# Swaps in an antibody Fv against a Rubisco small subunit

The target is ribulose bisphosphate carboxylase small subunit 1 from Hydrogenovibrio marinus.

Target sequence: MSQELDYPSSLSAPTSRKAETFSYLPKMTTDQIKAQVEYIISKGWNPAIEHSEPENAFSYYWYMWKLPMFGDTDANVVLAEVDACIKANPNNHVRLIGYDNYAQSQGANMLVKRGDM

Starting Fv, with each chain numbered sequentially: VH: QVQLVQSGAEVKKPGASVKVSCKASGYTFTDYNLNWMRQAPGQGLEWMGWINPKSGKTTYADKFQGRVTFTLDTSISTAYMELSRLRSDDTAVYYCARSEGSSLSKDNREIWGQGTLVTVSS VL: DVVMTQSPLSLPVTLGQPASISCRSSQSVESEIGVIFLHWYLQKPGQSPQLLIYEASKRASGVPDRFSGSGSGTDFTLKISRVEAEDVGVYYCMQSLHTPRTFGQGTKLEIK

Folding the sequences together gives this model.
């Protein structure tokens, strides 16, 4: 789907700012988000929460919400921190990441909240 | 068998400190957060904070910040709660509790210790 | 701190009759992603508290189906369809969304 949430304009010159909408992705349900948190924990991965303005979401680097939750095994703690991040950054995209310490890579990366354009 | 066994009752004077232990058995100690609560005689429950045994990270309720310290000895699967500058209104039963784990785990129950009565009197 | 207010604080019930306990929070305990961080505990006489209901409506392992929970946002209810003698004790609601985690005052259920 190529539909954009931004107001398209013929004046969208190369200097125009673009915003990533993620409108082409299915919205995760509450149960899907919970299952992914539990999956990250079950793999022994470290949950982390990141956020970014839609205008900056093409950047590889998003803002880290606090620090990665090293060794966290309590899904409720992770989910409460996701909520705190969303409330503190109501216009931003929010994603949940599972860092794989063994591979030193991201084992999971998922958008849990779409920001406002 | 999953258990949290706490240290015995203590009597302390105002101004002293107390250190309550919580020994875990029957599960991997570092896989679950531990919460600390207290209950004054005839009163309701009060959350004091939690510790992550894998990272050592703590969160304290603001009311106890500066007076409470959670520590660990992972070699013996034991958590400690130390409360300093005791007052008579710190008289309570103190509980440790293991957080519920992942629903994908066979052992995801929330488990409480038996409680430790701390009496503060002159 | 989020204040959790239970009603009633004392609940005498005839054996075999239903019971209902209300819990209201001063702020929503339902997260933006839809997880409800409201839980119910029972503390039987002389025992440690035990989890009964988590996430407003889900029964903990081993809890009989005569216990049910409902509610959203700031208003929650625990129901016991038919009270038994073993249900005597103090019931607490607890929220785990906001730090510090906070409990209601407790509802003492007694057989009259």
């Amino acid at each position: 789907m190529s539909q954009e949430l931004d107001y398209p304009s013929s004046l969208s010159a190369p200097t125009s700012r673009k915003a990533e909408t993620f409108s082409y992705l299915p919205k995760m349900t509450t149960d899907q988000i919970k299952a992914q948190v539990e999956y990250i924990i079950s793999k022994g991965w470290n949950p982390a929460i990141e956020h970014s303005e839609p205008e900056n979401a093409f950047s590889y680097y998003w803002y880290m919400w606090k620090l990665p939750m090293f060794g966290d095994t309590d899904a409720n703690v992770v989910l409460a921190e996701v909520d705190a991040c969303i409330k503190a950054n109501p216009n931003n995209h929010v994603r949940l990441i599972g860092y794989d310490n063994y591979a030193q890579s991201q084992g999971a990366n998922m958008l849990v909240k779409r920001g406002d354009m | 068998q999953v258990q949290l066994v706490q240290s015995g009752a203590e009597v302390k004077k105002p101004g002293a400190s107390v250190k309550v232990s919580c020994k875990a058995s029957g599960y991997t100690f570092t896989d679950y957060n531990l919460n600390w609560m207290r209950q004054a005689p005839g009163q309701g429950l009060e959350w004091m904070g939690w510790i992550n045994p894998k990272s050592g990270k703590t969160t304290y309720a603001d009311k106890f910040q500066g007076r409470v310290t959670f520590t660990l000895d992972t070699s013996i699967s034991t958590a400690y709660m130390e409360l300093s500058r005791l007052r008579s209104d710190d008289t309570a039963v103190y509980y440790c509790a293991r957080s519920e784990g992942s629903s994908l785990s066979k052992d995801n129950r929330e488990i409480w210790g038996q409680g430790t009565l701390v009496t503060v009197s002159s | 701190d989020v204040v959790m207010t239970q009603s009633p604080l004392s609940l005498p019930v005839t054996l075999g009759q239903p019971a209902s306990i209300s819990c209201r929070s001063s702020q929503s305990v339902e997260s933006e992603i839809g997880v409800i961080f409201l839980h119910w505990y029972l503390q039987k006489p002389g025992q440690s508290p035990q989890l009964l209901i988590y996430e407003a409506s889900k029964r903990a392992s081993g809890v009989p189906d005569r216990f049910s929970g409902s509610g959203s946002g700031t208003d929650f209810t625990l129901k016991i369809s038919r009270v038994e003698a073993e249900d005597v004790g103090v019931y607490y609601c607890m929220q785990s969304l906001h730090t510090p985690r906070t409990f209601g005052q407790g509802t003492k259920l007694e057989i009259k």

All structures and binding outcomes here are predictions, and none has been measured.

## Round 1: light Glu32Gln

Light Glu32Gln, in CDR-L1, leaves predicted affinity about level with the starting design, which remains the reference. Glu32 makes a backbone hydrogen bond to target Asp83 and lies against target Ile86 and Lys87 on the same helix. The uncharged glutamine keeps the bond and the Ile86 contact but loses Lys87. New contacts elsewhere, including a hydrogen bond from heavy Asn52 to target Asp72, bring no net gain.

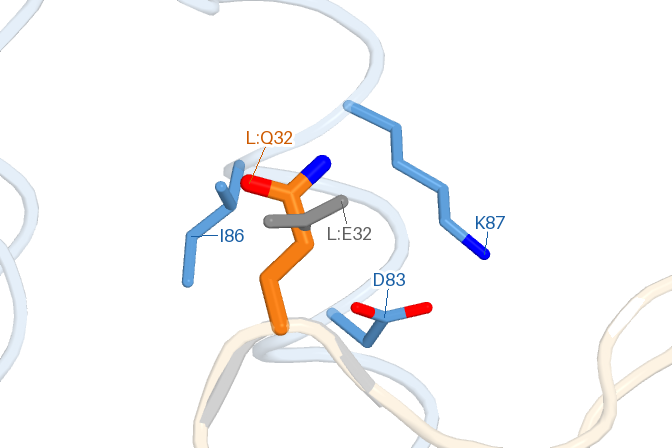
Light Glu32Gln beside target Asp83, Ile86 and Lys87, with the old side chain in gray, the new one in orange and target residues in blue. In every panel, a dashed line is a polar contact in that particular model; a bond that most other predictions lack is treated as absent in the text.

## Round 2: heavy Glu100Met

With heavy Glu100Met in CDR-H3, predicted affinity is slightly higher, and this design becomes the reference. The glutamate only grazes target Asp74, and the methionine has no lasting contact with the target. Neighboring heavy Ser99 loses its hydrogen bond to Asp74. No new contact explains the gain, though removing a negative charge near an acidic target loop may ease repulsion.

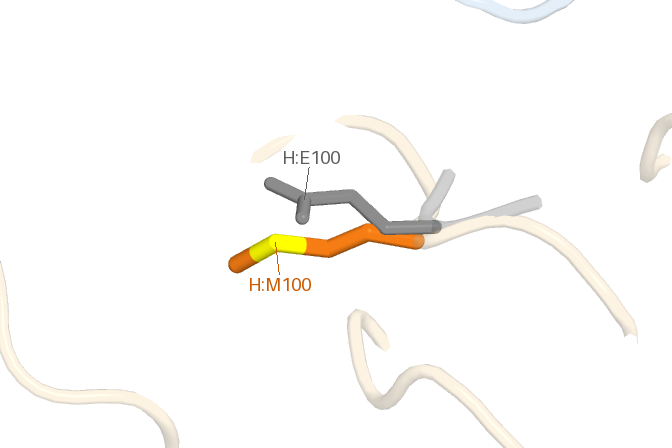
Heavy Glu100Met, with no target residue near enough to be drawn.

## Round 3: heavy Leu104Val

Heavy Leu104Val, also in CDR-H3, makes little difference to predicted affinity and is not kept. Leucine rests against target Glu38, while the shorter valine only brushes Glu38 and Ser42 on that helix. Heavy Trp50 also loses its packing against target Val77. The full reach of leucine appears dispensable.

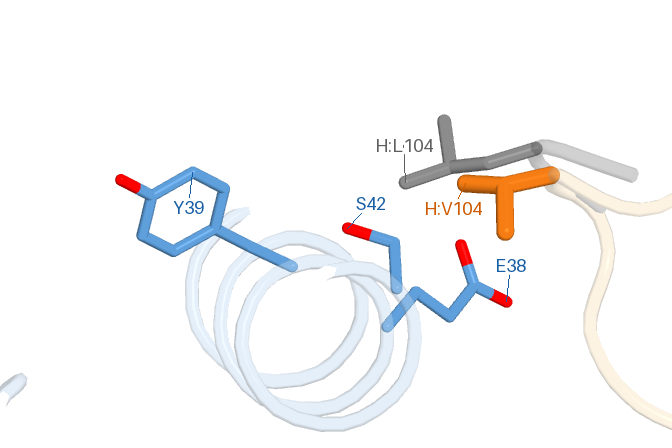
Heavy Leu104Val with target Glu38, Tyr39 and Ser42.

## Round 4: light Arg101Tyr

The CDR-L3 swap light Arg101Tyr gives higher predicted affinity and joins heavy Glu100Met in the reference. Arginine forms a salt bridge with target Asp74. Tyrosine gives that up for a glancing contact with target Val77, and the backbone hydrogen bond from heavy Asp31 to target Thr73 also disappears.

These changes do not account for the improvement. One possibility is that stripping water from the charged arginine costs more than its salt bridge repays.

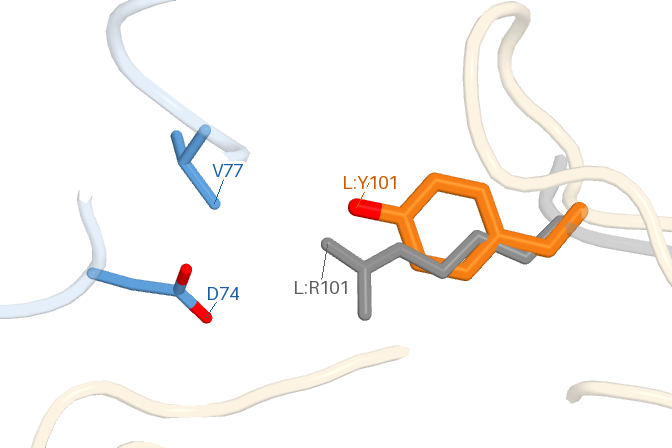
Light Arg101Tyr with target Asp74 and Val77.

## Round 5: heavy Asp31Asn

After heavy Asp31Asn in CDR-H1, predicted affinity is about the same, so the reference stands. Both the acid and its neutral amide sit at the edge of contact with target Thr73. Elsewhere, heavy Lys57 gains a salt bridge to target Asp72 and a hydrogen bond to the backbone of target Met69, and heavy Ser99 regains its bond to target Asp74. Heavy Asn33 and Lys54 lose contacts with the same target loop, so gains and losses may cancel.

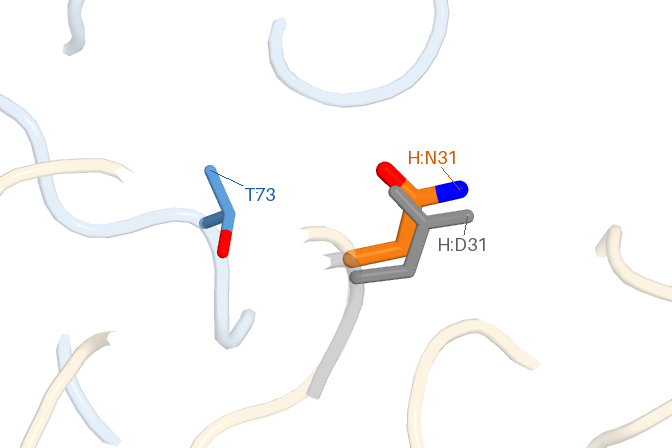
Heavy Asp31Asn with target Thr73.

## Round 6: heavy Leu104Thr

Heavy Leu104Thr leaves predicted affinity essentially unchanged, and leucine stays. The small, polar threonine only skims target Glu38, where leucine packs, but heavy Ser102 now settles against that glutamate. Hydrogen bonds also form from heavy Asp31 and Ser99 to target Thr73 and Asp74, respectively. Other residues may be making up for the smaller side chain.

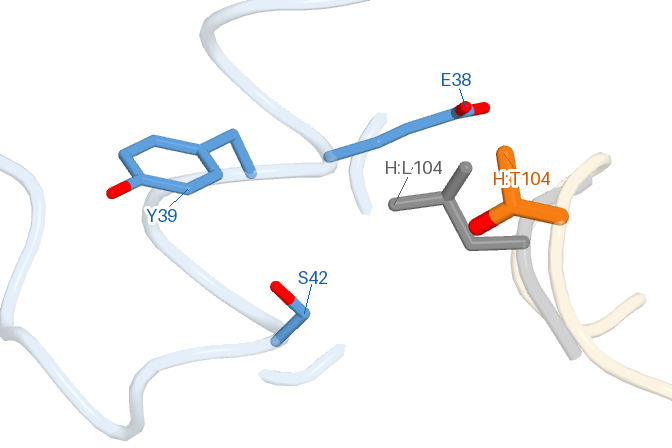
Heavy Leu104Thr with target Glu38, Tyr39 and Ser42.

## Round 7: light Glu32Val

Light Glu32Val roughly matches the reference in predicted affinity and is not carried forward. Valine preserves the backbone hydrogen bond to target Asp83 and the packing against target Ile86 and Lys87, while light Ser96 gains a hydrogen bond to target Asn76. Since a small hydrophobic residue can stand in for glutamate, the negative charge probably contributes little, even beside a lysine.

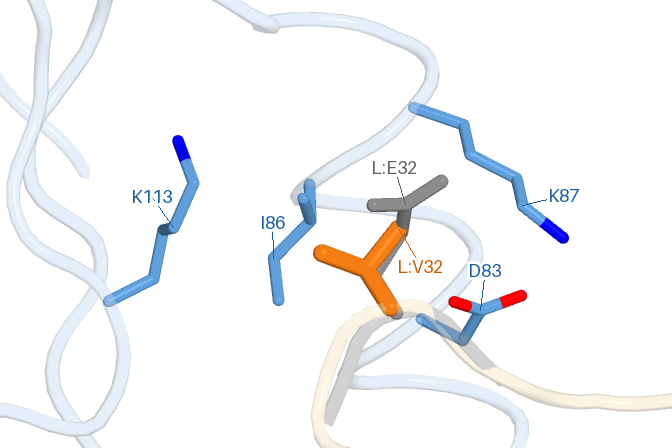
Light Glu32Val with target Asp83, Ile86, Lys87 and Lys113.

## Round 8: heavy Ser103His

With heavy Ser103His in CDR-H3, predicted affinity holds steady and the reference is retained. Serine has both backbone and side-chain hydrogen bonds to target Glu38. Histidine keeps the backbone bond and replaces the other with packing, apparently an even trade. Heavy Ser102 and Leu104 add packing on the same helix, and light Lys58 forms a salt bridge with target Asp31, without evident benefit.

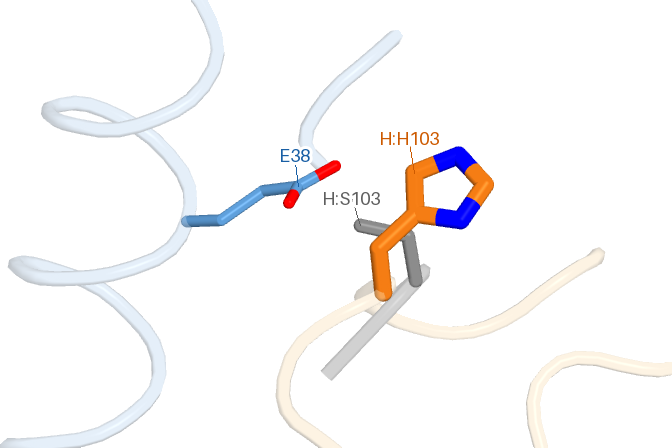
Heavy Ser103His with target Glu38.

## Round 9: heavy Leu104Gly

Heavy Leu104Gly has little effect on predicted affinity and is set aside. Removing the side chain reduces packing against target Glu38 to a faint touch, and heavy Ser102 again takes up contact with that residue. Valine, threonine and glycine are all tolerated, which suggests that the side chain at heavy position 104 carries little of the interface.

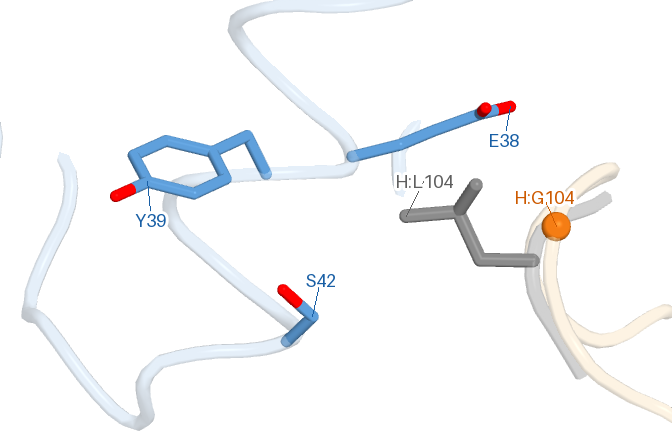
Heavy Leu104Gly with target Glu38, Tyr39 and Ser42.

## Round 10: heavy Ser103Arg

For heavy Ser103Arg, predicted affinity is again about equal to the reference, which keeps its serine. Arginine replaces the hydrogen bonds to target Glu38 with a salt bridge, but it also brings positive charge close to target Lys34, a helical turn away. Attraction and repulsion may offset each other on this mixed surface. Added contacts from light Val35 to target Leu79 and from light Ser96 to target Asn76 do not tip the balance.

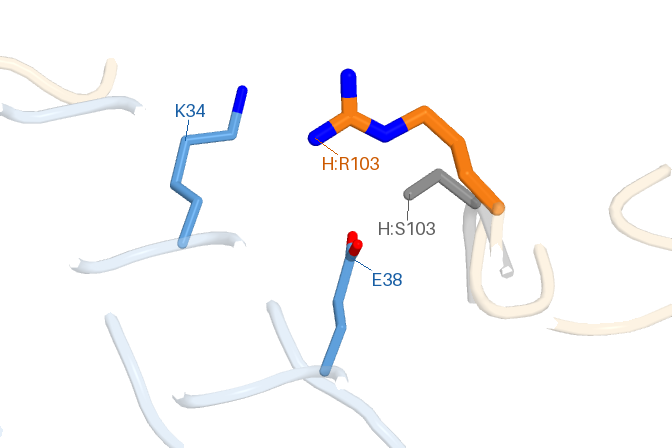
Heavy Ser103Arg with target Lys34 and Glu38.

## Round 11: heavy Ser102His

Heavy Ser102His, in CDR-H3, yields slightly higher predicted affinity and is taken into the reference. Serine hardly reaches target Glu38, whereas histidine lies across target Glu38, Ile41 and Ser42. Heavy Leu104 also comes to rest against Ser42. At the target loop, heavy Asp31 and Ser99 recover their hydrogen bonds to Thr73 and Asp74, while heavy Asn33 loses its bond to Thr73. The ring's broader coverage of the helix is a plausible source of the small gain.

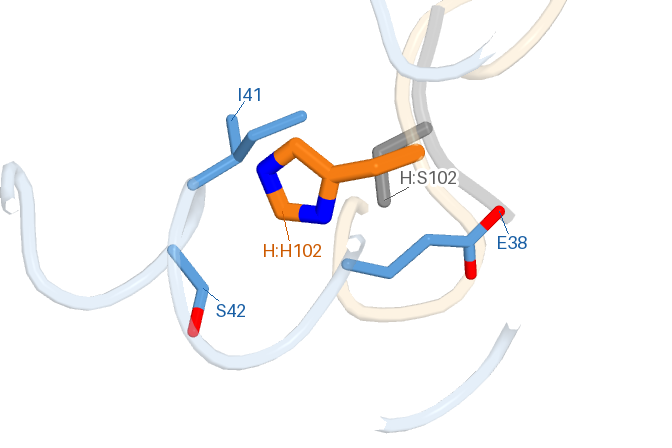
Heavy Ser102His with target Glu38, Ile41 and Ser42.

## Round 12: light Leu97Val

Light Leu97Val, in CDR-L3, leaves predicted affinity about where it is and is not adopted. Leucine spans target Ala80 and Asp83, while the shorter valine reaches only Ala80. Among other shifts, heavy Ser103 loses its hydrogen bonds to target Glu38, heavy Asn33 and His102 gain bonds to target Thr73, and light Ile33 meets target Val82. The contacts seem to redistribute at no overall cost.

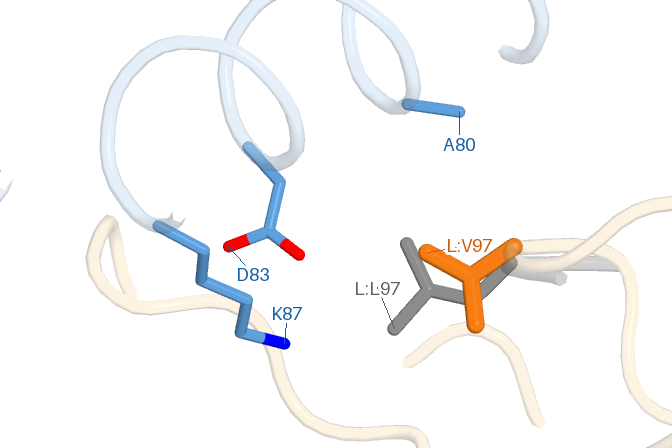
Light Leu97Val with target Ala80, Asp83 and Lys87.

## Round 13: light Glu32Thr

With light Glu32Thr, predicted affinity is lower, so glutamate stays. Threonine keeps the backbone bond to target Asp83 and the contact with target Ile86. It adds a side-chain hydrogen bond to Asp83 and loses target Lys87.

Losing Lys87 is unlikely to be the whole cause, because glutamine does so without penalty. Nor is branching near the backbone enough, since valine is tolerated, although both were tried in earlier references. The cost may lie in the heavy chain, where Asp31 and Ser99 lose their bonds to target Thr73 and Asp74, and His102 slips off target Ile41.

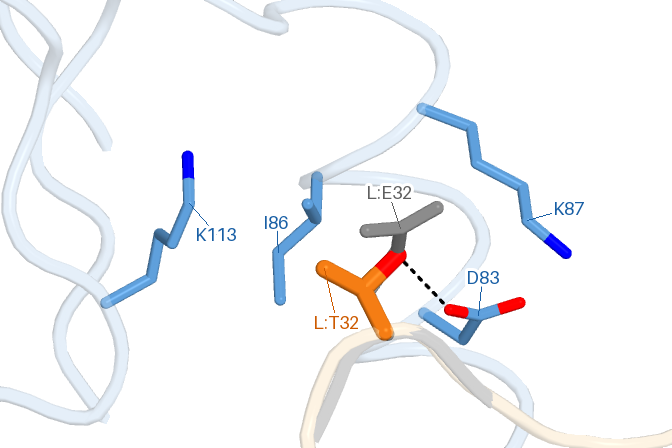
Light Glu32Thr with target Asp83, Ile86, Lys87 and Lys113.

## Round 14: heavy Trp50Leu

The CDR-H2 swap heavy Trp50Leu gives lower predicted affinity and is dropped. Tryptophan's broad ring sits against target Val77, while leucine finds no stable contact with the target. Heavy Lys54, heavy Ser99 and light Val35 lose contacts with target Thr73, Asp74 and Leu79, respectively, and light Glu32 ends up near the like charge of target Asp83. The tryptophan probably supplies hydrophobic contact, and its bulk may also help seat the surrounding loops.

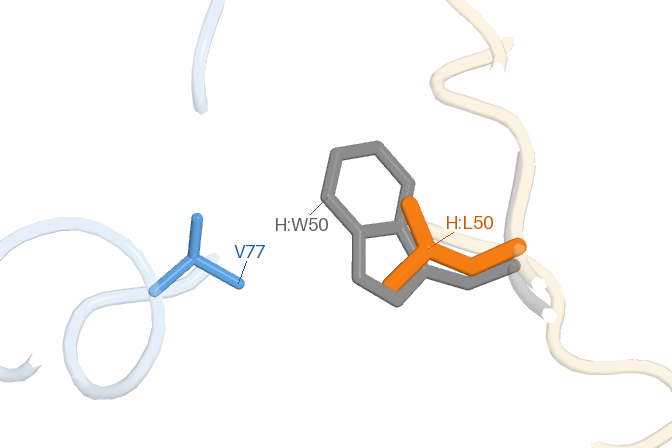
Heavy Trp50Leu with target Val77.

## Round 15: light Lys58Trp

Light Lys58Trp, in CDR-L2, produces no clear change in predicted affinity, and the reference holds. The swap removes a positive charge near target Lys34, but tryptophan makes no sustained contact in its place. Heavy Asn33 and light Ile33 gain contacts with target Thr73 and Val82, while light Val35 and Ser96 lose theirs with target Leu79 and Asn76. The repulsion may be weak, or its relief may be offset by those losses.

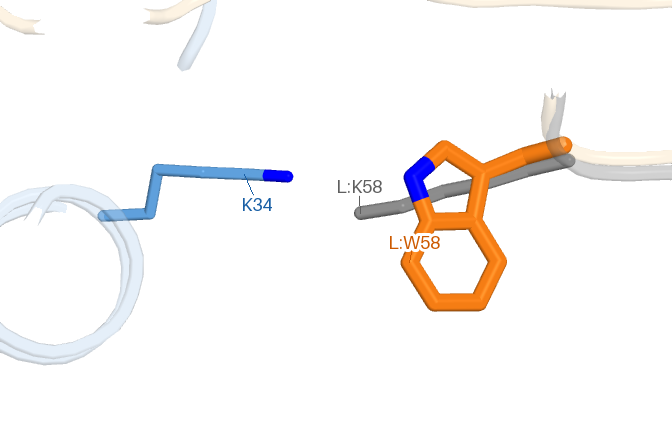
Light Lys58Trp with target Lys34.

## The resulting design

The best design is the reference set in round 11, carrying heavy Glu100Met + heavy Ser102His + light Arg101Tyr. Its predicted affinity is far higher than that of the starting design, and its interface is modelled with moderate confidence.

Final sequence: VH: QVQLVQSGAEVKKPGASVKVSCKASGYTFTDYNLNWMRQAPGQGLEWMGWINPKSGKTTYADKFQGRVTFTLDTSISTAYMELSRLRSDDTAVYYCARSMGHSLSKDNREIWGQGTLVTVSS VL: DVVMTQSPLSLPVTLGQPASISCRSSQSVESEIGVIFLHWYLQKPGQSPQLLIYEASKRASGVPDRFSGSGSGTDFTLKISRVEAEDVGVYYCMQSLHTPYTFGQGTKLEIK

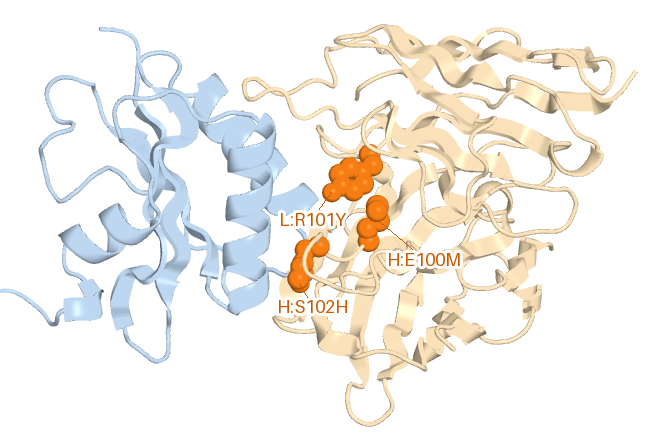
The whole final complex, with the target in pale blue, the binder in pale orange and side chains that differ from the start as orange spheres.

## What this target wants from a binder

The predictions favor a binder that covers two target helices and the loop from Gly71 to Asp74. On the helix running from target Asn76 to Lys87, they favor a large aromatic at heavy position 50, against Val77. Light Phe37 and Leu97 add hydrophobic packing, light Ser96 hydrogen-bonds to Asn76, and light position 32 holds Asp83 through a backbone bond. Glutamate, glutamine and valine all serve at that position. Phe37 and Ser96 are never varied, so their value is inferred from the structure alone.

On the helix from target Thr30 to Ser42, the predictions slightly favor histidine over serine at heavy position 102, where it can cover Glu38, Ile41 and Ser42. A small hydrogen-bonding residue suffices at heavy 103, and heavy 104 is permissive. Light Ile33 and Val35 contact the other end of this helix and light Glu55 pairs with target Lys34, though these too are untested.

Near target Asp74, the predictions favor uncharged side chains: tyrosine over arginine at light 101 and, slightly, methionine over glutamate at heavy 100. They disfavor shrinking heavy Trp50 to leucine and placing threonine at light 32. An extra salt bridge or hydrogen bond is not by itself a reason to expect higher predicted affinity, especially where opposite charges such as target Lys34 and Glu38 sit side by side.